# Side-chain replacements in a minibinder against ribosomal protein uL6

The target is large ribosomal subunit protein uL6, from the Terrabacteria group.

Target sequence: MSRIGYRKVVLPEGVEVKRDGDMVTVKGAKGTLTREFSPMIKMNINDNIVTFEPTGKYDNKERAMHGTMRANFNNMVEGVTNGFSKTLKLVGVGYRAQAKGSNLTLNVGYSNPVEIAINDDLTVETPNNTTINISGINKQFVGDFAAKVRAVRSPEPYKGKGIRYENEIVRRKEGKTGK

Starting binder: PPRYDYIDVIAFLREPKNDFSNDQLRGVLRLNRQYGAPFRRHVRRVIGPERFDALMRQVRAVAAQ

Co-folded model of the target and the binder:
């Protein structure tokens, strides 16, 4: 069993951590993230090193939370330092996407375009009409938005038409005439 | 870039005043949209339920602009 919870997090230069009760704020070059952390796991900060110390019996619940807290904190540090991104591709004749203002518009074979609101903590760009770049400092928000967009028209198995991650392998079936 | 980060917003809310600028209220609105219930619980703990309810009414008014 991995002991990810015990691994140190080394804060990069320029990253600041503050605590107010169970609320932990991480500030870096790309912005600021805050998250509620359980007091079951003690967060220790010594200079630029952050560790997570269990305080109880280390049962299955505490062990899971220990790893989750360390992973979530590490993602906050990475987010405010480097950020996170996902790229989606549209495949299909006439399929196109456009990000304009706080709205992403998808023309992906439905009778009407699908419109998705872009919240303030994400940047969504369409460098061409078949590519969607999604970025932000919150890993979960970037991932959730990318998954939401893909789910609008996920890839179909015959021609591969739909919205996919740029590195996604879509299993395809050959039609009867394509044998 | 946001004028008020999370630490800034908590700091100005700790002051025992209810007279906030539009920029301060937009800061609260942004964090409420970003963090949701954990942020609201934190603010309510810091300023108490009565000030919290008054604050959120002001924030909703700014959101409608």
């Amino acid at each position: 069993m991995s002991r990810i919870g015990y691994r140190k997090v080394v804060l990069p230069e320029g990253v600041e951590v503050k605590r107010d009760g169970d609320m932990v704020t991480v500030k870096g070059a790309k912005g600021t993230l805050t998250r509620e952390f359980s007091p079951m796991i003690k967060m220790n900060i010594n200079d630029n090193i952050v560790t997570f110390e269990p305080t109880g019996k280390y049962d299955n619940k505490e062990r899971a939370m220990h790893g989750t807290m360390r992973a979530n904190f590490n993602n906050m540090v990475e987010g405010v330092t480097n950020g996170f991104s996902k790229t989606l591709k549209l495949v299909g004749v006439g399929y196109r996407a456009q990000a304009k203002g706080s709205n992403l518009t998808l023309n992906v074979g439905y009778s009407n375009p699908v419109e998705i609101a872009i919240n303030d903590d994400l940047t969504v760009e369409t460098p061409n009409n078949t590519t969607i770049n999604i970025s932000g400092i919150n890993k979960q928000f970037v991932g959730d938005f990318a998954a939401k967009v893909r789910a609008v028209r996920s890839p179909e198995p015959y021609k591969g038409k739909g919205i996919r991650y740029e590195n996604e392998i879509v299993r395809r079936k050959e039609g009867k005439t394509g044998k | 870039p946001p004028r008020y980060d999370y630490i800034d917003v908590i700091a100005f809310l700790r002051e025992p005043k209810n007279d906030f600028s539009n920029d301060q209220l937009r800061g609260v609105l942004r964090l409420n949209r970003q963090y949701g219930a954990p942020f609201r619980r934190h603010v309510r703990r810091v300023i108490g339920p009565e000030r919290f309810d008054a604050l959120m009414r002001q924030v909703r008014a700014v959101a409608a602009q």

All structures and binding effects here are computed rather than measured, so they may be mistaken.

## Step 1: Y6L

Y6L makes predicted binding weaker than that of the starting design, which remains the current lead. The replacement trades an aromatic ring and its hydroxyl in helix 1 for a smaller, branched side chain. Neither version has a reliable placement on the target, so no particular contact can be blamed.

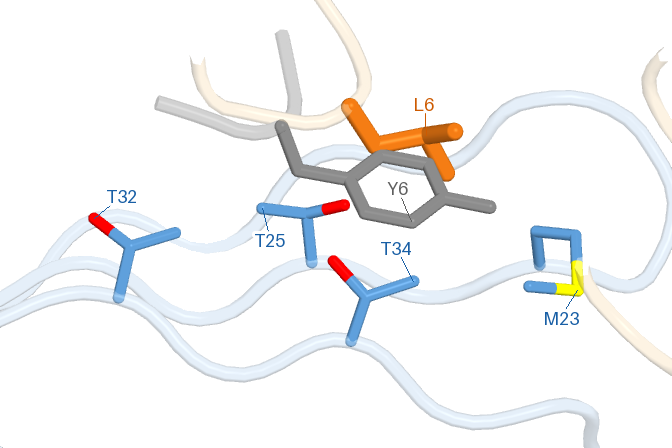
Y6L with the old side chain in gray, the new one in orange, and target M23, T25, T32 and T34 in blue. Here and below, any dashes link polar atoms that lie close in one sampled model; a bond that most other predictions lack is treated as absent in the text.

## Step 2: D5G

With D5G, predicted affinity goes down. Glycine removes a negative charge from the loop just before helix 1 and gives the backbone more freedom. Either could matter, but the binding mode is uncertain both before and after.

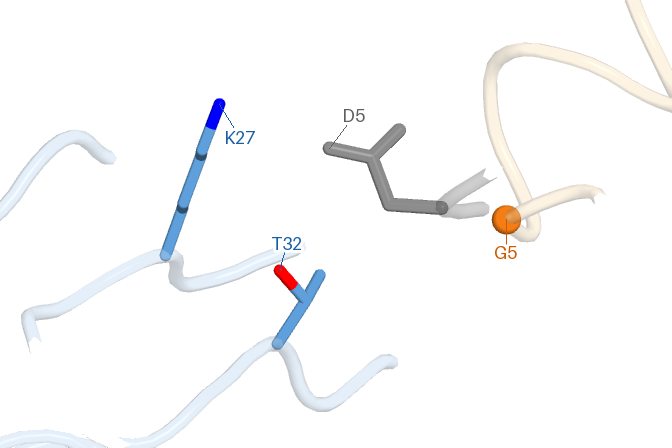
D5G with target K27 and T32.

## Step 3: I7V

Variant I7V is modelled as a poorer binder than the current lead. Valine keeps this helix 1 position hydrophobic and branched, but is one carbon smaller. The lost bulk may count, though neither design docks clearly enough to show it.

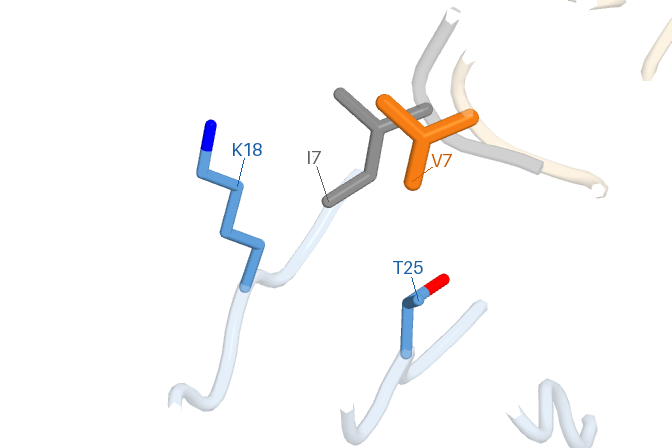
I7V with target K18 and T25.

## Step 4: D5A

Carrying D5A, the binder is expected to bind less well than the current lead. There are again no dependable contacts to compare. Alanine loosens a loop much less than glycine does, so the two results together suggest that the aspartate side chain itself is useful.

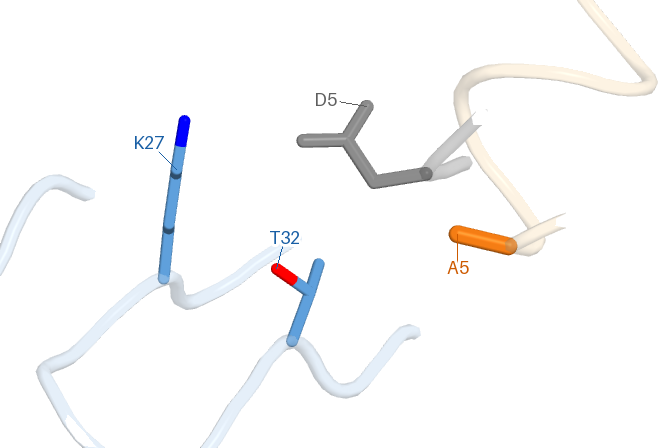
D5A with target K27 and T32.

## Step 5: R41H

R41H weakens predicted binding. In helix 3, a long, positively charged arginine gives way to a shorter, mostly neutral ring. Lost charge or reach is a plausible cause, but neither model settles on a pose that would identify a partner.

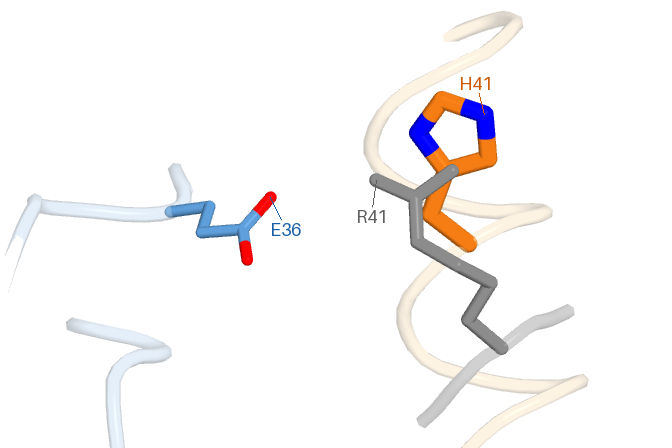
R41H with target E36.

## Step 6: H42F

Computed affinity drops with H42F. Phenylalanine preserves a flat ring at this helix 3 position while giving up histidine's hydrogen-bonding nitrogens. Both poses are uncertain, so this only hints that a ring alone is not enough.

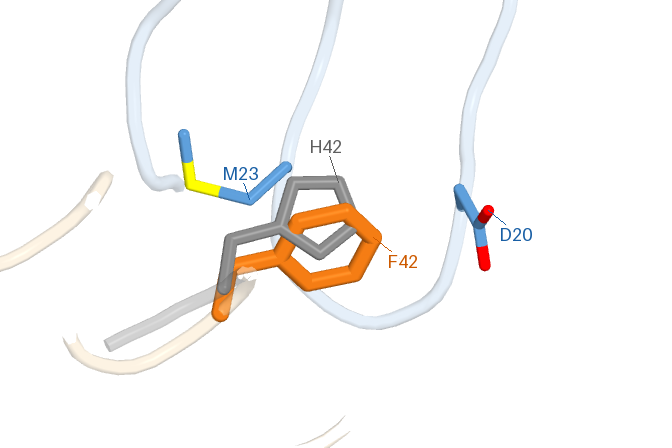
H42F with target D20 and M23.

## Step 7: I7Q

The I7Q variant comes out as a weaker binder in the prediction. Glutamine puts a flexible, polar amide where helix 1 has a hydrocarbon side chain. A need for hydrophobic bulk would fit both this and I7V, although there are no trustworthy contacts to confirm it.

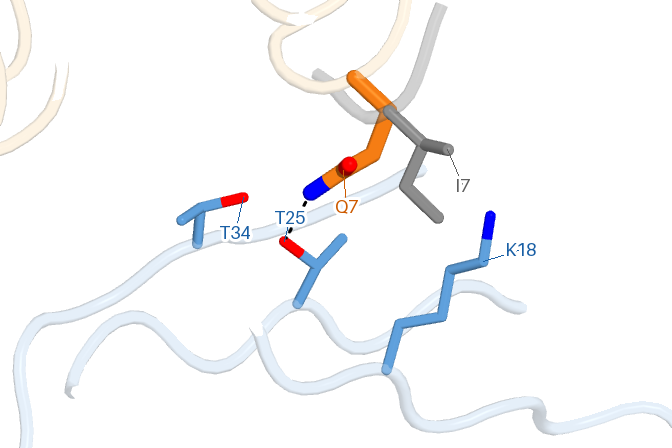
I7Q with target K18, T25 and T34.

## Step 8: H42Y

With H42Y in place, modelled binding is impaired relative to the current lead. Tyrosine can form hydrogen bonds, but its hydroxyl sits much farther from the helix 3 backbone than histidine's nitrogens do. Neither design is placed reliably, yet the results for both larger rings suggest that histidine's size or polar geometry matters.

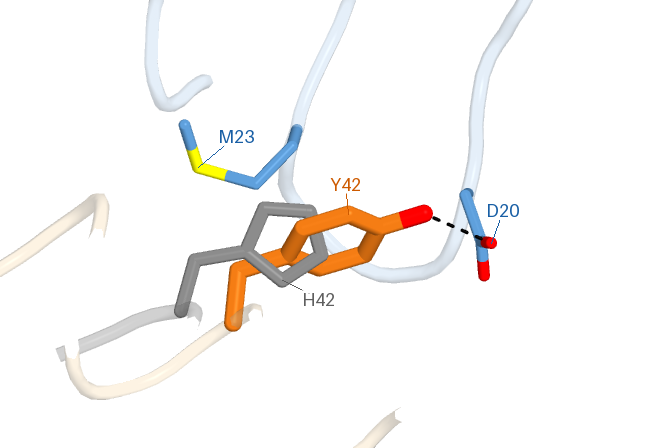
H42Y with target D20 and M23.

## Step 9: P38Y

P38Y is predicted to make binding weaker. Proline is compact and restricts the backbone early in helix 3, whereas tyrosine needs far more room. The local shape may be disturbed, but the docking is too uncertain on both sides to say.

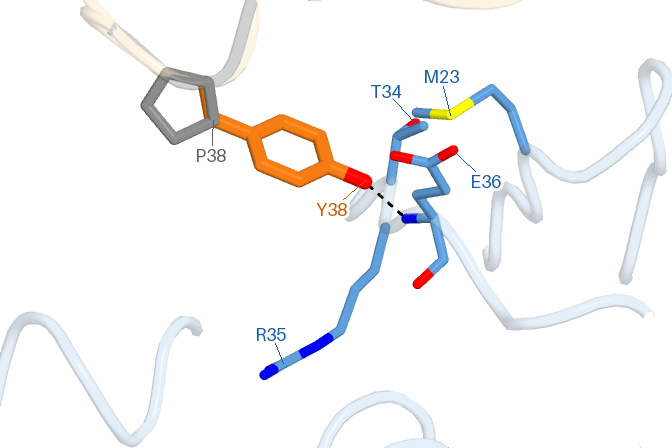
P38Y, with the old binder laid onto the new pose, and target M23, T34, R35 and E36.

## Step 10: I7S

For I7S, predicted affinity falls. Serine is small and polar, so helix 1 loses most of the nonpolar surface at this position. Neither pose is dependable, but valine, glutamine and serine all point toward a preference for isoleucine's hydrophobic bulk.

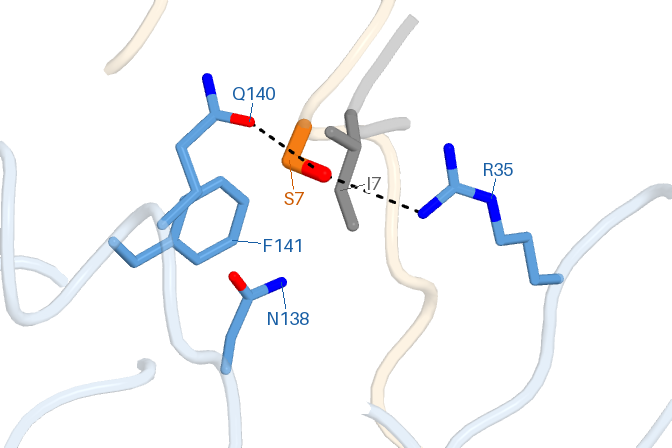
I7S, with the old binder laid onto the new pose, and target R35, N138, Q140 and F141.

## Step 11: Y6N

Variant Y6N behaves in the model as a poorer binder, leaving the starting design as the current lead. Contacts cannot explain this, since neither version has a settled pose. Nonpolar leucine and polar asparagine both fall short here in helix 1, which suggests that the missing aromatic ring is the common problem.

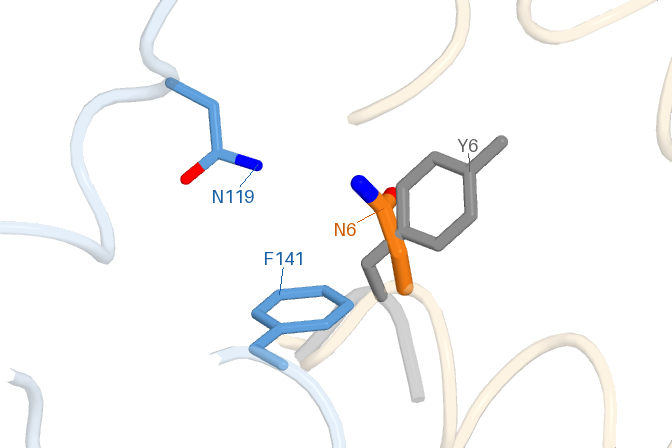
Y6N, with the old binder laid onto the new pose, and target N119 and F141.

## Step 12: I10M

I10M makes predicted binding stronger and is carried forward. The binder goes from an uncertain placement to a defined one, yet its new M10, in helix 1, makes no consistent contact with the target. Direct contacts therefore do not explain the gain. The unbranched, helix-friendly methionine might improve the binder's own packing or help position its neighbors.

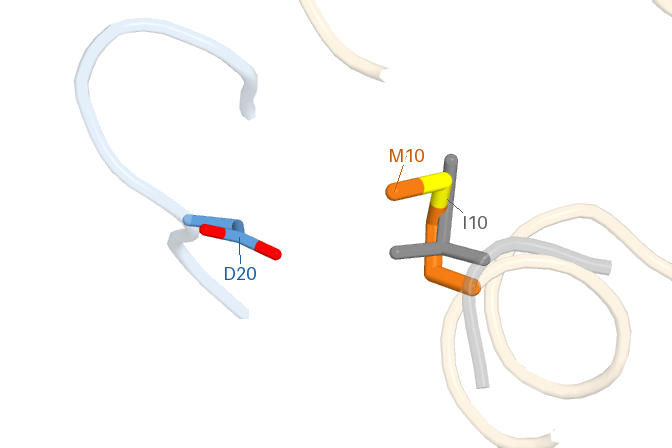
I10M with target D20.

## Step 13: Y6F

Predicted affinity goes up with Y6F, making Y6F/I10M the current lead. Binder Y6 rests against target T34, while F6 keeps that contact and also reaches target D20 and M23. Elsewhere, binder D5 loses a hydrogen bond to target T32.

Removing the hydroxyl probably lets the ring settle against more of the target's strands without having to bury a polar group. Together with Y6L and Y6N, both made on the starting design, this suggests that the ring is the valuable part of tyrosine.

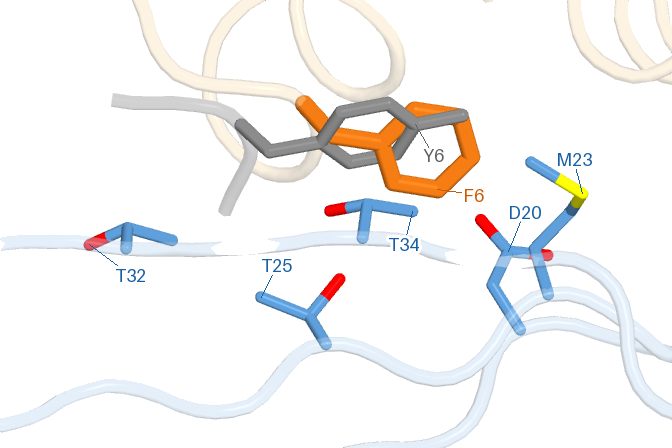
Y6F with target D20, M23, T25, T32 and T34.

## Step 14: I7K

Variant I7K is modelled as a far weaker binder than the current lead. Binder I7 lies against target T25, and with lysine there the complex no longer has a reliable pose.

Threonine's methyl group offers a small nonpolar surface that suits isoleucine. Lysine probably fits it poorly and may also be repelled by nearby target K18 and K27. The simplest reading of all four replacements here is that the site favors a substantial, uncharged hydrophobic side chain.

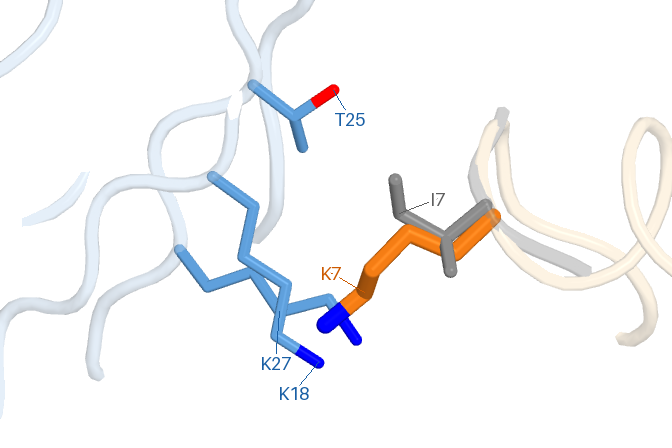
I7K, with the variant laid onto the earlier design's pose, and target K18, T25 and K27.

## Step 15: R41E

Carrying R41E, the binder falls behind the current lead in predicted binding. Binder R41 forms a salt bridge from helix 3 to target E36, and the replacement puts a negative charge beside that same carboxylate. Attraction presumably becomes repulsion. A need for positive charge would also account for R41H.

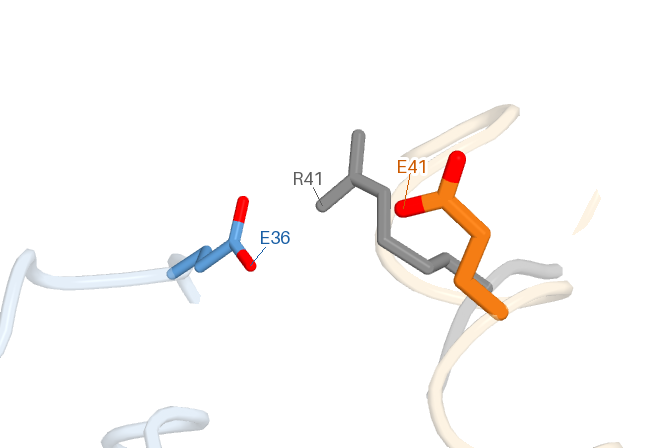
R41E with target E36.

## Step 16: H42T

H42T makes computed binding much weaker. In the current lead, binder H42 hydrogen-bonds to target D20 and nestles against both D20 and M23. With threonine, the binder has no well-defined placement.

Threonine has a hydroxyl but is probably too short to do both jobs, and its branching is less favorable in a helix. Since phenylalanine and tyrosine also fare worse, histidine seems to offer a useful combination of compact ring and well-placed polar atoms.

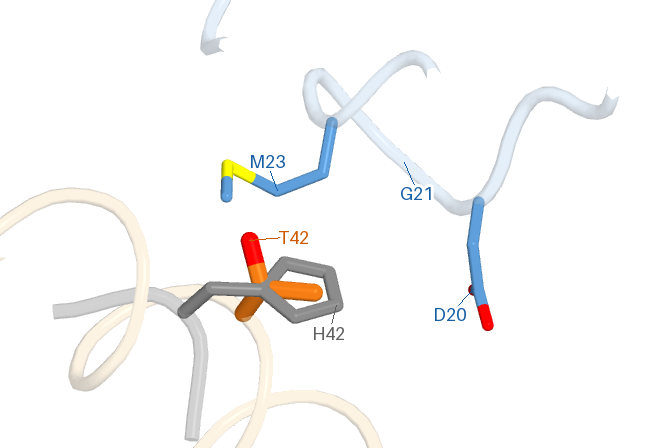
H42T with target D20, G21 and M23.

## Step 17: Y35L

Predicted affinity rises sharply with Y35L, and the replacement is kept. Binder Y35, in helix 2, touches target T34 and hydrogen-bonds to its backbone. L35 keeps the packing and gives up the hydrogen bond, while binder R30 gains a salt bridge to target D121.

The smaller leucine may let helix 2 sit in a way that brings these charges together. That is an inference, but it is a good reason to check the whole interface before judging a replacement by one lost hydrogen bond.

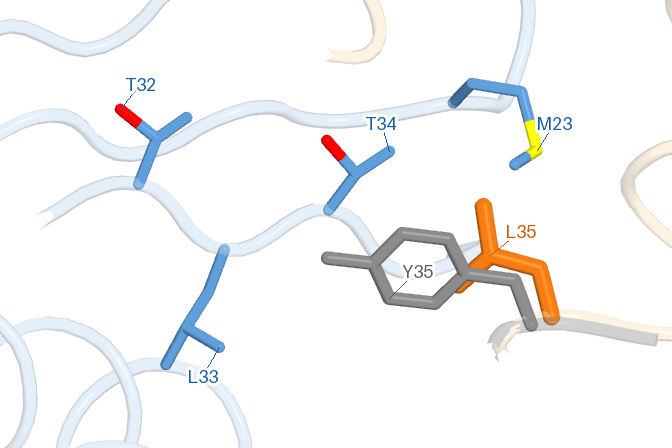
Y35L with target M23, T32, L33 and T34.

## Y6F/I10M/Y35L and what the target favors

The best design overall is Y6F/I10M/Y35L. Its predicted binding is far better than that of the start, and its interface is modelled with confidence.

Final binder: PPRYDFIDVMAFLREPKNDFSNDQLRGVLRLNRQLGAPFRRHVRRVIGPERFDALMRQVRAVAAQ

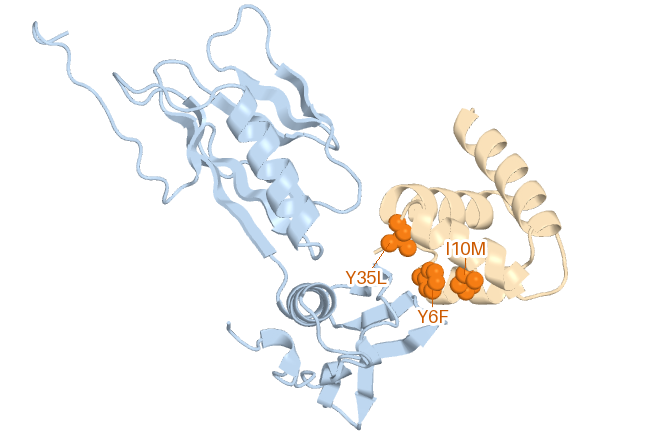
The whole final complex, with the target in pale blue, the binder in pale orange, and the side chains that differ from the start as orange spheres.

The predictions favor hydrophobic side chains laid against the target's strands. That means a nonpolar aromatic ring at binder position 6 for target D20, M23 and T34, isoleucine at 7 for target K18 and T25, and leucine at 35 for target T34. Binder P38 adds compact packing against target E36, and methionine is favored at position 10, apparently for an indirect reason.

Around this patch, they favor matched polar partners, especially binder H42 with target D20 and binder R41 with target E36. The final model also has salt bridges from binder D5, R14 and R30 to target K27, D20 and D121, respectively. Binder Q34 hydrogen-bonds to target D121 and touches target F141. Binder positions 14, 30 and 34 are never varied, so their importance rests on the modelled contacts alone.

The predictions argue against removing the acid at binder position 5 or the ring at 6, and against smaller, polar or positively charged residues at 7. They also disfavor tyrosine at 35 or 38, losing the positive charge at 41, and exchanging histidine at 42 for either a larger ring or a short polar side chain.